The site on this DUF1059 domain-containing protein poses a problem of mixed chemistry. Its helices expose methionines and other hydrophobic side chains among glutamines and acidic residues, so a binder has to cover the greasy surface without leaving the polar groups short of hydrogen bonds. The binder here was a nanobody (VHH). Every structure and every effect on binding described below was computed rather than measured.

Target sequence: MKTMTCEQLGGACDAEFQAETFDEIAQKAQQHGMEMLEIQDPGHLEAMQRIQVLMQDPQAMNNWYEGKQKEFENLPEDS

Starting nanobody: ELQLVESGGGLVQAGGSLTVSCAASGFTGFWLSDGWSRQAPGKERELVAGIGGLGDTDYADTVKGRFTISRDNAKNTLYLQMNSLKPEDTAMYYCAREVWNPRRLRFDTYWGQGTQVTVSG

Here is the predicted structure of the unmutated complex.
Amino acid sequence: MKTMTCEQLGGACDAEFQAETFDEIAQKAQQHGMEMLEIQDPGHLEAMQRIQVLMQDPQAMNNWYEGKQKEFENLPEDS
Amino acid sequence: ELQLVESGGGLVQAGGSLTVSCAASGFTGFWLSDGWSRQAPGKERELVAGIGGLGDTDYADTVKGRFTISRDNAKNTLYLQMNSLKPEDTAMYYCAREVWNPRRLRFDTYWGQGTQVTVSG
């Protein structure tokens, strides 16, 4: 179990996400960003827009995703 | 595993309205967009409506102004509201989600089983 923050994933706040795998962290972070977009938070809108641009280019998306996955793998376990 | 299950299809008279739903369940991963496509007998599957992560929507010209796509993020459910239905809207309606596959370095499309919409004149 490891913890990453919204800000560590390119977001606009200090919300925390806990999971065993980075794929689960990414899913939780995306869900959080979508919830914040629904309440029209400007910081999360800007962050979601940046991610949307990355997703238009599979190579850029992979570079971002792989980089964040390596950050996750290098974090200490929660305990 | 991601599962997409459509519901709400049925028989409706021309000029009528119908809402179809798609419930997503299981682990979905990091995803790009949701959409509805349809396939009539003897025709190719065609995109009907899409909705992206920012809530941006797009529609086929044949349904623009009549159909509305929406998503309830809390329920993980996609909707298609269909108004002013015509016999040519008769088709199997499929929902889809594009999900990032980090092992293949691409987005993969996951499809539901479809729900039949039949519009009688």
């Amino acid at each position: 179990m490891k913890t990453m923050t919204c800000e560590q994933l390119g977001g606009a706040c200090d919300a925390e996400f806990q999971a065993e795998t980075f794929d689960e962290i990414a899913q939780k972070a995306q869900q959080h960003g979508m919830e914040m977009l629904e309440i029209q938070d400007p910081g999360h809108l800007e962050a979601m827009q940046r991610i949307q641009v990355l997703m238009q280019d599979p190579q850029a998306m992979n570079n971002w995703y792989e980089g964040k996955q390596k950050e996750f793998e290098n974090l200490p376990e929660d305990s | 595993e991601l599962q997409l299950v459509e519901s709400g299809g049925g028989l409706v008279q021309a000029g009528g309205s119908l809402t179809v739903s798609c419930a997503a369940s299981g682990f979905t991963g990091f995803w790009l967009s949701d959409g509805w496509s349809r396939q009539a007998p003897g025709k190719e599957r065609e995109l009907v409506a899409g909705i992206g992560g920012l809530g941006d929507t797009d529609y086929a010209d044949t349904v623009k102004g009549r159909f509305t796509i929406s998503r309830d993020n809390a329920k993980n459910t996609l909707y298609l509201q269909m108004n002013s239905l015509k016999p040519e809207d008769t088709a199997m309606y499929y929902c889809a989600r594009e999900v990032w596959n980090p092992r293949r370095l691409r987005f993969d499309t996951y499809w539901g089983q479809g729900t039949q919409v039949t519009v009688s004149g």

Numbering is sequential along each chain and follows no antibody scheme. At the start, the binder's CDR1 laid F30, W31 and L32 across a patch that included target Q30, M34 and M55. L54 of CDR2 reached target M48 and Q52, while W100 of CDR3 covered target P58, M61, N62 and Y65. Each mutant was made from, and compared with, the template, meaning the best design up to that point. All swaps are in the binder.

## Mutant 1: G53T

G53T, in CDR2, ranked higher and became the template. The glycine had only grazed target M34, L37, M48 and Q52, whereas threonine rested against M34 and hydrogen-bonded to Q52. A small side chain with both a methyl and a hydroxyl plausibly suited this half-greasy, half-polar spot.

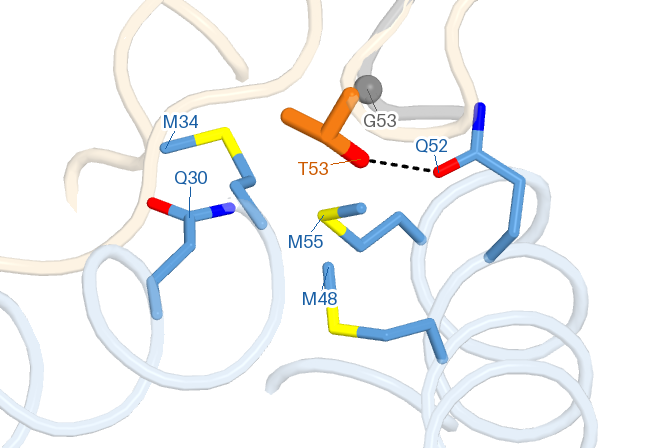
G53T near target M34, M48 and Q52, with the old side chain in gray, the new one in orange and target residues in blue. Here and below, any dashes link polar atoms that lie close in one sampled model; the discussion ignores those that don't recur across predictions.

## Mutant 2: F30H/L105D

F30H/L105D ranked far lower. In the template, F30 sat among target A26, Q30, I51, M61, W64 and Y65, and L105 of CDR3 touched target N62. The mutant could not be placed reliably on the target. A polar imidazole in that largely hydrophobic pocket is a reasonable suspect, but the new aspartate may share the blame.

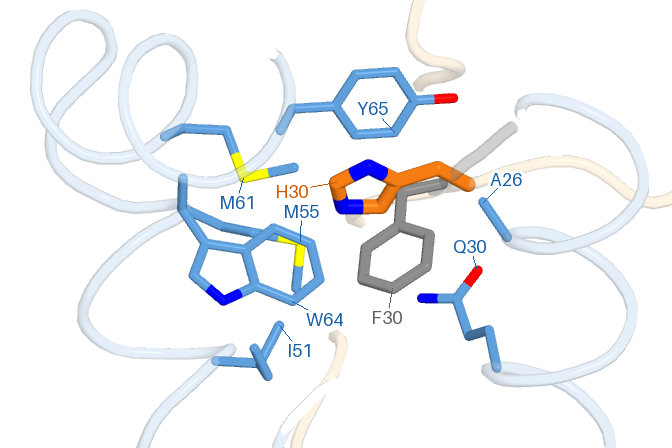
F30H, laid onto the template's pose, among target residues including I51, M55, M61 and W64.

## Mutant 3: W31L/W100F

Shrinking two tryptophans with W31L/W100F was expected to reduce affinity. L31 kept the backbone hydrogen bond to target Q30 and the contact with M34, but lost the side-chain bond and packing with Q30. F100 held target P58 and M61 and added M55, while giving up N62 and Y65. Elsewhere, target D23 lost its backbone bond to binder G29 and gained a salt bridge with binder R103. Reduced coverage at either swapped position could account for the drop.

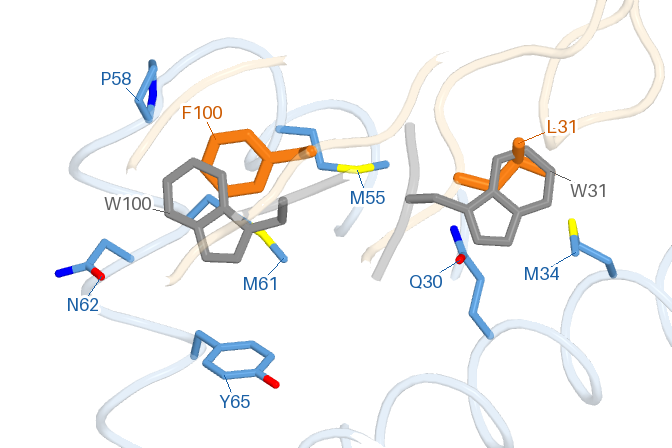
W31L and W100F with target Q30, M34, P58, M61, N62 and Y65.

## Mutant 4: G29W/T53L

G29W/T53L ranked much worse and yielded no dependable pose. In the template, G29 of CDR1 made a main-chain hydrogen bond with the backbone of target D23, and T53 bridged target M34 and Q52. An indole may have been too bulky for so close a backbone approach, though the two swaps were not separated.

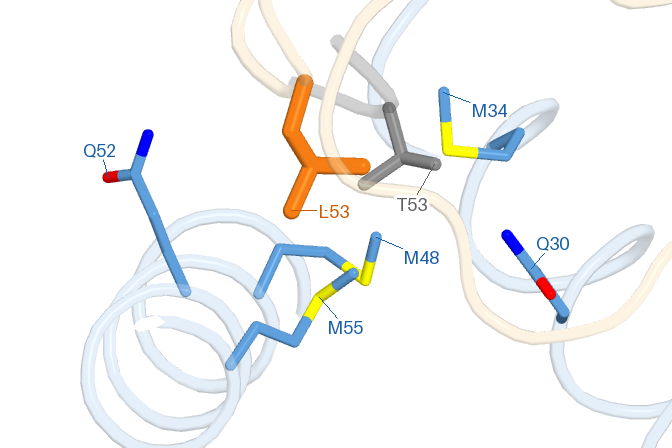
T53L beside target M34, M48, Q52 and M55.

## Mutant 5: D56R

The CDR2 charge reversal D56R was expected to reduce affinity sharply. The aspartate had scarcely reached target Q52, yet the mutant had no convincing placement. The contacts do not explain a loss this large.

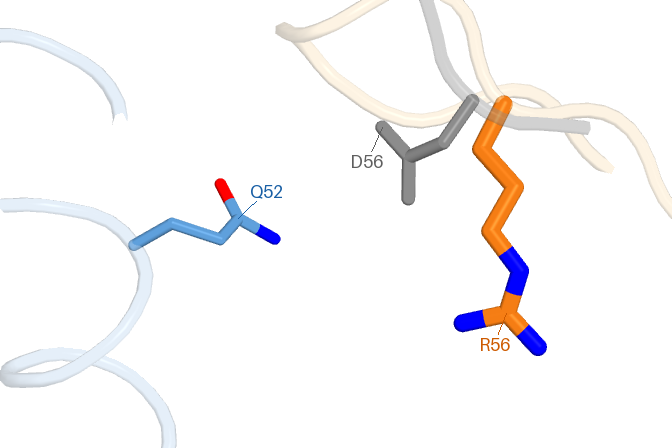
D56R next to target Q52.

## Mutant 6: L32H

With L32H, the design ranked far lower. This CDR1 leucine had leaned on target M55, and the histidine version could not be positioned with confidence. Methionine offers an imidazole little in return for shedding its water, which probably favored the aliphatic side chain.

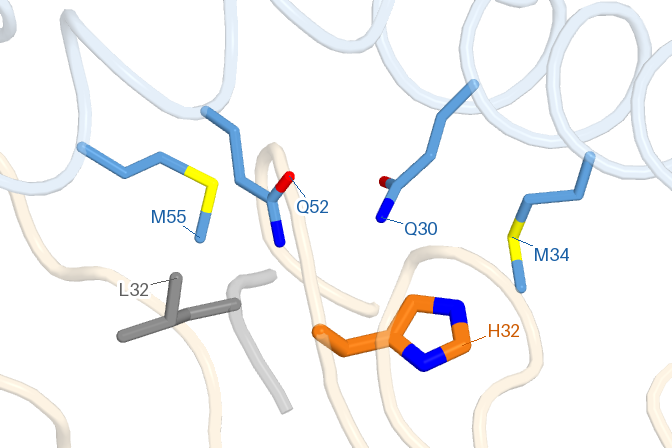
L32H with target Q30, M34, Q52 and M55.

## Mutant 7: W100F

On its own, W100F ranked far worse. The indole had spanned target P58, M61, N62 and Y65, and the smaller ring left no trustworthy pose, suggesting that the breadth of tryptophan mattered. Why the same swap cost less alongside W31L is not evident from the contacts.

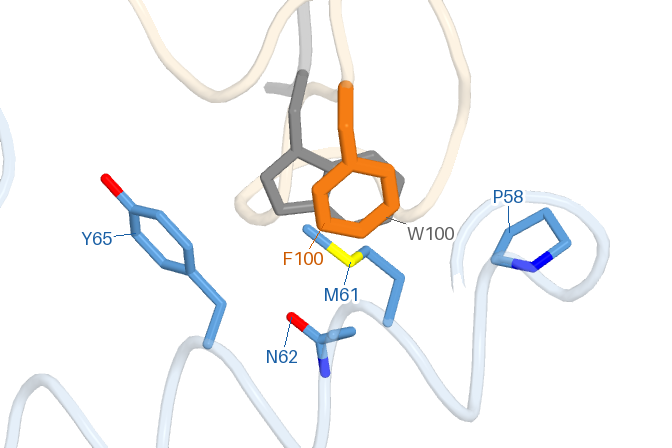
W100F against target P58, M61, N62 and Y65.

## Mutant 8: T28Y/G29W

Two adjacent CDR1 swaps, T28Y/G29W, ranked much lower. Both original residues had engaged target D23, T28 by packing and G29 through its backbone, and the mutant's placement was uncertain. Both mutants containing G29W had now fared very poorly, which hints at crowding, although each carried a second swap.

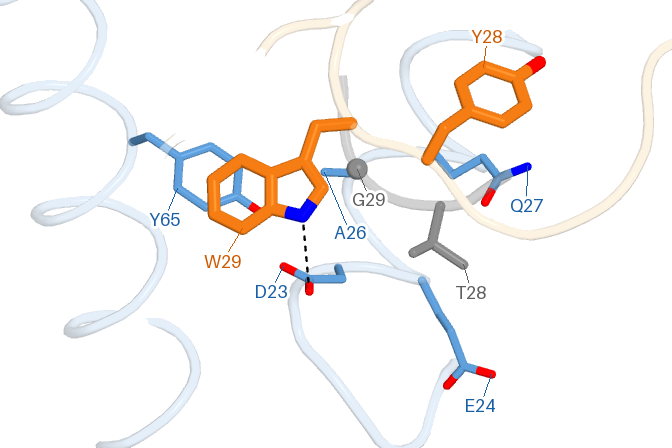
T28Y and G29W near target D23, E24, A26 and Q27.

## Mutant 9: T53L/D56N

T53L/D56N ranked below the template. Leucine lay against target M34, M48 and Q52 but could not make threonine's hydrogen bond, and N56 found no steady partner. Binder T28 and G29 let go of target D23 as binder F27 settled against D23 and E24, and binder D72 came near the like-charged target E38. The wider packing apparently did not make up for these polar costs.

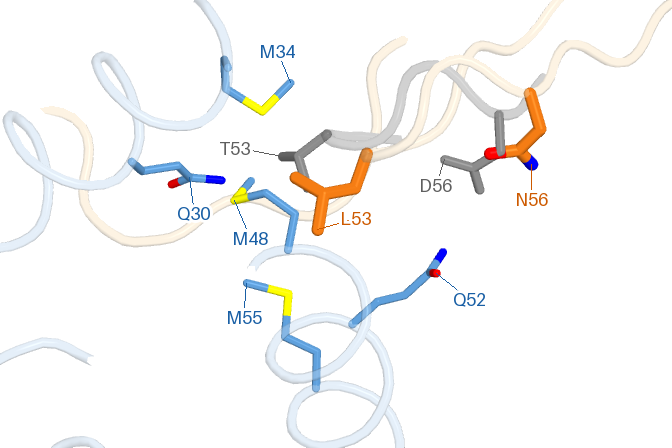
T53L and D56N with target M34, M48 and Q52.

## Mutant 10: F30Y/F107I

The pair F30Y/F107I was expected to reduce affinity. Y30 kept target Q30, I51 and M61 and added M55, but lost A26, W64 and Y65. In CDR3, F107 had rested on target M55, whereas isoleucine made no lasting contact. Either an awkwardly placed hydroxyl or the lost ring could have been responsible.

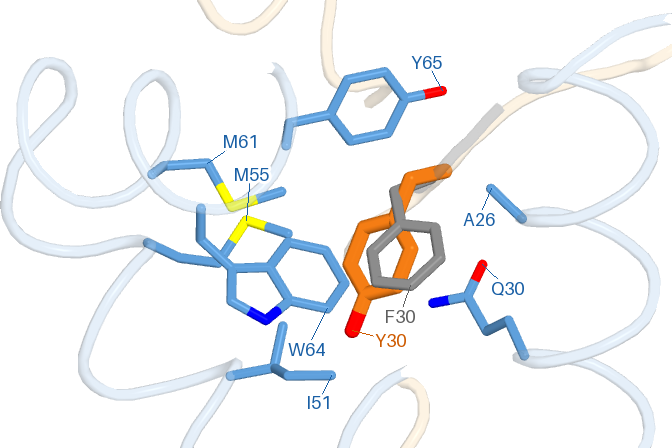
F30Y among target A26, Q30, I51, M55, M61, W64 and Y65.

## Mutant 11: L105G/F107W

L105G/F107W ranked better, and both swaps joined G53T in the template. Where phenylalanine had met only target M55, W107 covered M55 and M61 and hydrogen-bonded to the M55 backbone, something an indole NH can do and a phenyl ring cannot. G105 gave up most of leucine's contact with target N62, and binder F27 picked up target Q27. The contacts point to the tryptophan, but a contribution from the flexible glycine cannot be excluded.

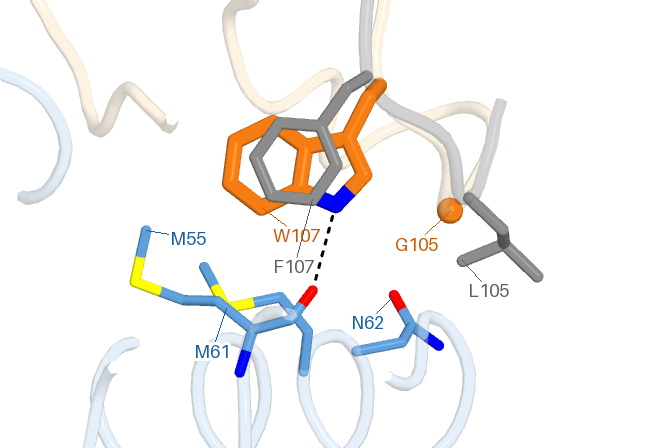
L105G and F107W beside target M55, M61 and N62.

## Mutant 12: W31F

W31F was expected to enhance affinity and was carried forward. Phenylalanine preserved the packing against target Q30 and M34 and the backbone hydrogen bond to Q30, losing only the side-chain bond. That bond was evidently dispensable. The smaller ring may have fitted more comfortably, but no new contact accounts for the gain.

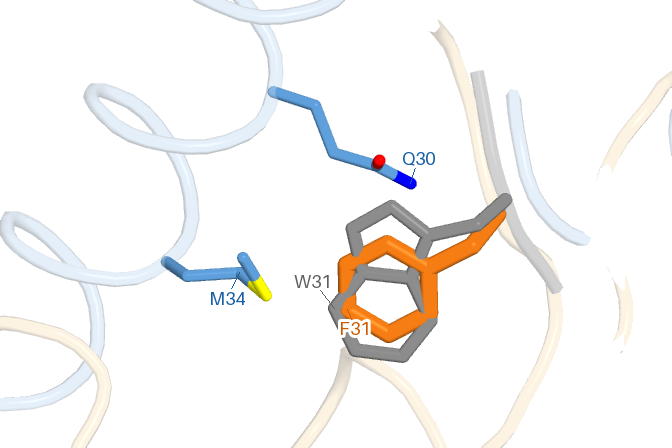
W31F with target Q30 and M34.

## Mutant 13: W100V

W100V ranked far lower. Valine touched target M55, P58 and M61 but fell short of N62 and Y65, as phenylalanine had in mutant 3. Binder W107 also lost its packing against target M55 and M61, and binder L54 left target M48. The large indole at position 100 thus seemed both to cover its own patch and to support contacts around it.

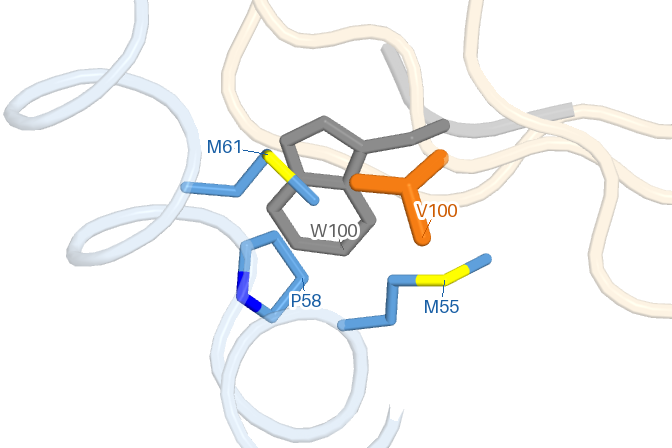
W100V near target M55, P58 and M61, with the template laid onto the mutant's pose.

## Mutant 14: G29Y

The single swap G29Y ranked worse. In this template the glycine only skimmed target D23, A26, Q27 and Q30, and tyrosine did no more than brush D23 and Q30. Binder L54 gained a contact with target L37, but the new ring found nothing substantial to lie on. As with the G29W mutants, the loop may have needed glycine's small size or backbone freedom.

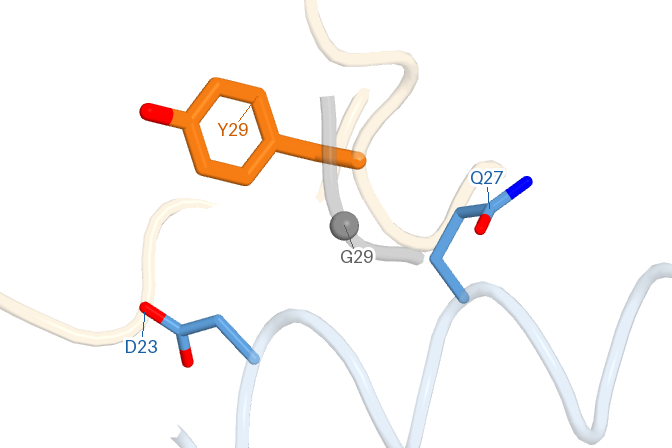
G29Y near target D23 and Q27.

## Mutant 15: F31L

A large drop in affinity was predicted for F31L. Leucine retained the backbone hydrogen bond to target Q30 and the contact with M34, but no longer packed against Q30. Tryptophan and phenylalanine had both done so, which suggests that this position benefits from a flat aromatic face against the glutamine.

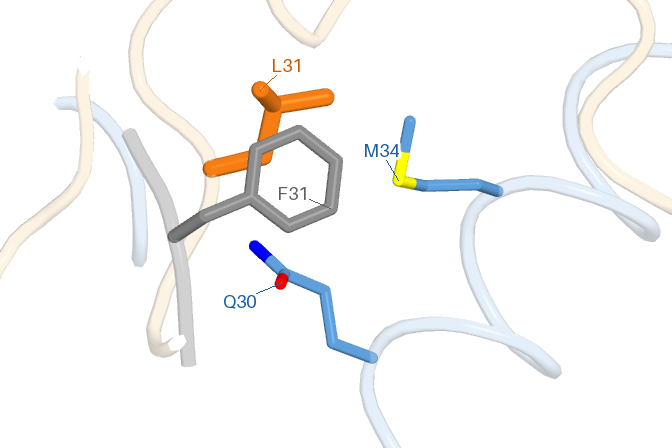
F31L with target Q30 and M34.

## Mutant 16: T53H/P102M

T53H/P102M ranked lower. By now, T53's only steady contact was target M34, which histidine exchanged for M48, M55 and a hydrogen bond to Q52. In CDR3, M102 kept proline's contact with target Y65 and added Q69. These additions brought no net benefit, perhaps because the M34 contact or proline's stiffening of the loop was worth more.

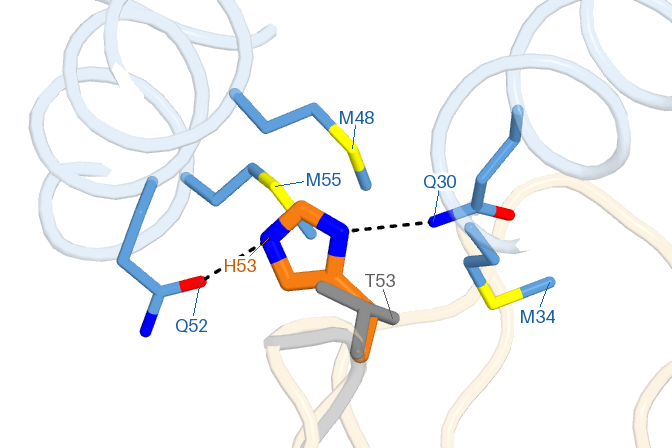
T53H among target M34, M48, Q52 and M55.

## Mutant 17: W107R

W107R was expected to reduce affinity greatly. Arginine hovered at the edge of target M55 and Q56, replacing neither the indole's packing against M55 and M61 nor its bond to the M55 backbone. Binder T53 and W100 also lost target M34 and P58, respectively, and a new salt bridge from binder R103 to target D23 did not compensate. A charged side chain was probably a poor partner for the methionines.

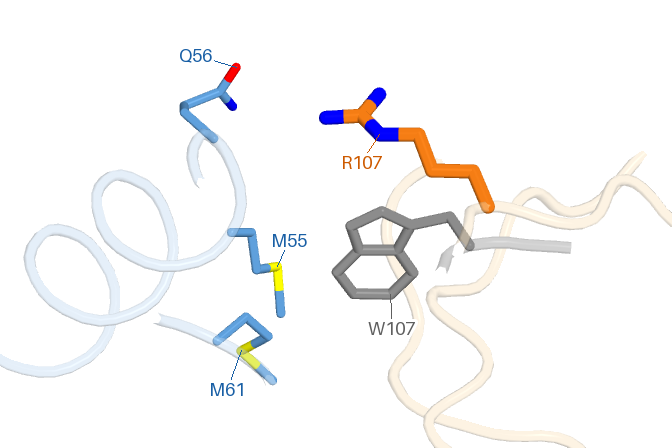
W107R beside target M55, Q56 and M61.

## Mutant 18: L32Y/P102W

L32Y/P102W ranked far worse. The binder shifted on the target, with Y32 engaging target Q27 and Q30 instead of M55, and W102 spreading from target Y65 onto N62 and E66. Binder F30 ceded target M55 and M61 to its neighbor F31, which lost its backbone bond to target Q30. The added bulk seems to have pushed CDR1 out of register, though either swap could have driven this.

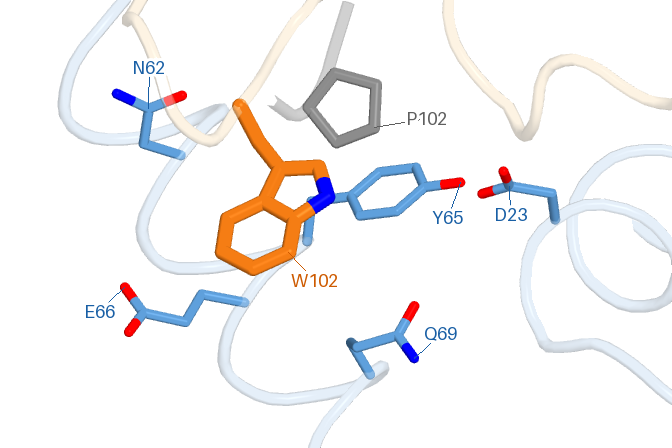
P102W with target N62, Y65, E66 and Q69.

## The overall best design

The best design was mutant 12, carrying W31F/G53T/L105G/F107W. It ranked far higher than the start, and its interface was predicted with confidence.

Final nanobody: ELQLVESGGGLVQAGGSLTVSCAASGFTGFFLSDGWSRQAPGKERELVAGIGTLGDTDYADTVKGRFTISRDNAKNTLYLQMNSLKPEDTAMYYCAREVWNPRRGRWDTYWGQGTQVTVSG

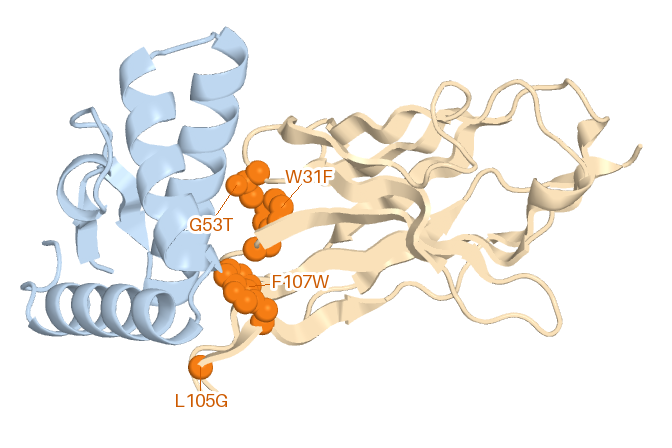
The whole final complex, with the target in pale blue, the binder in pale orange and the side chains that differ from the start as orange spheres.

## What this target wants

The predictions favor aromatic side chains spread over the target's methionine-rich surface, each sized to its place. In CDR3, that means tryptophan at 100 to span target P58 to Y65, and tryptophan at 107, introduced together with glycine at 105, to cover target M55 and M61 and bond to the backbone. In CDR1, they favor phenylalanine at 31 against target Q30 and M34, leucine at 32 against target M55 and, on the evidence of paired swaps only, phenylalanine at 30. A compact threonine suits position 53. Binder F27, L54, P102 and framework N73 complete the modelled interface, although none was tested alone.

The predictions disfavor shrinking W100, removing the ring at 31, putting histidine at 32 or arginine at 107 or 56, and adding bulk at 29. Extra contacts alone are a poor guide here, since mutants that gained them while loosening the packing on target Q30, M34, M55 or M61 tended to rank lower.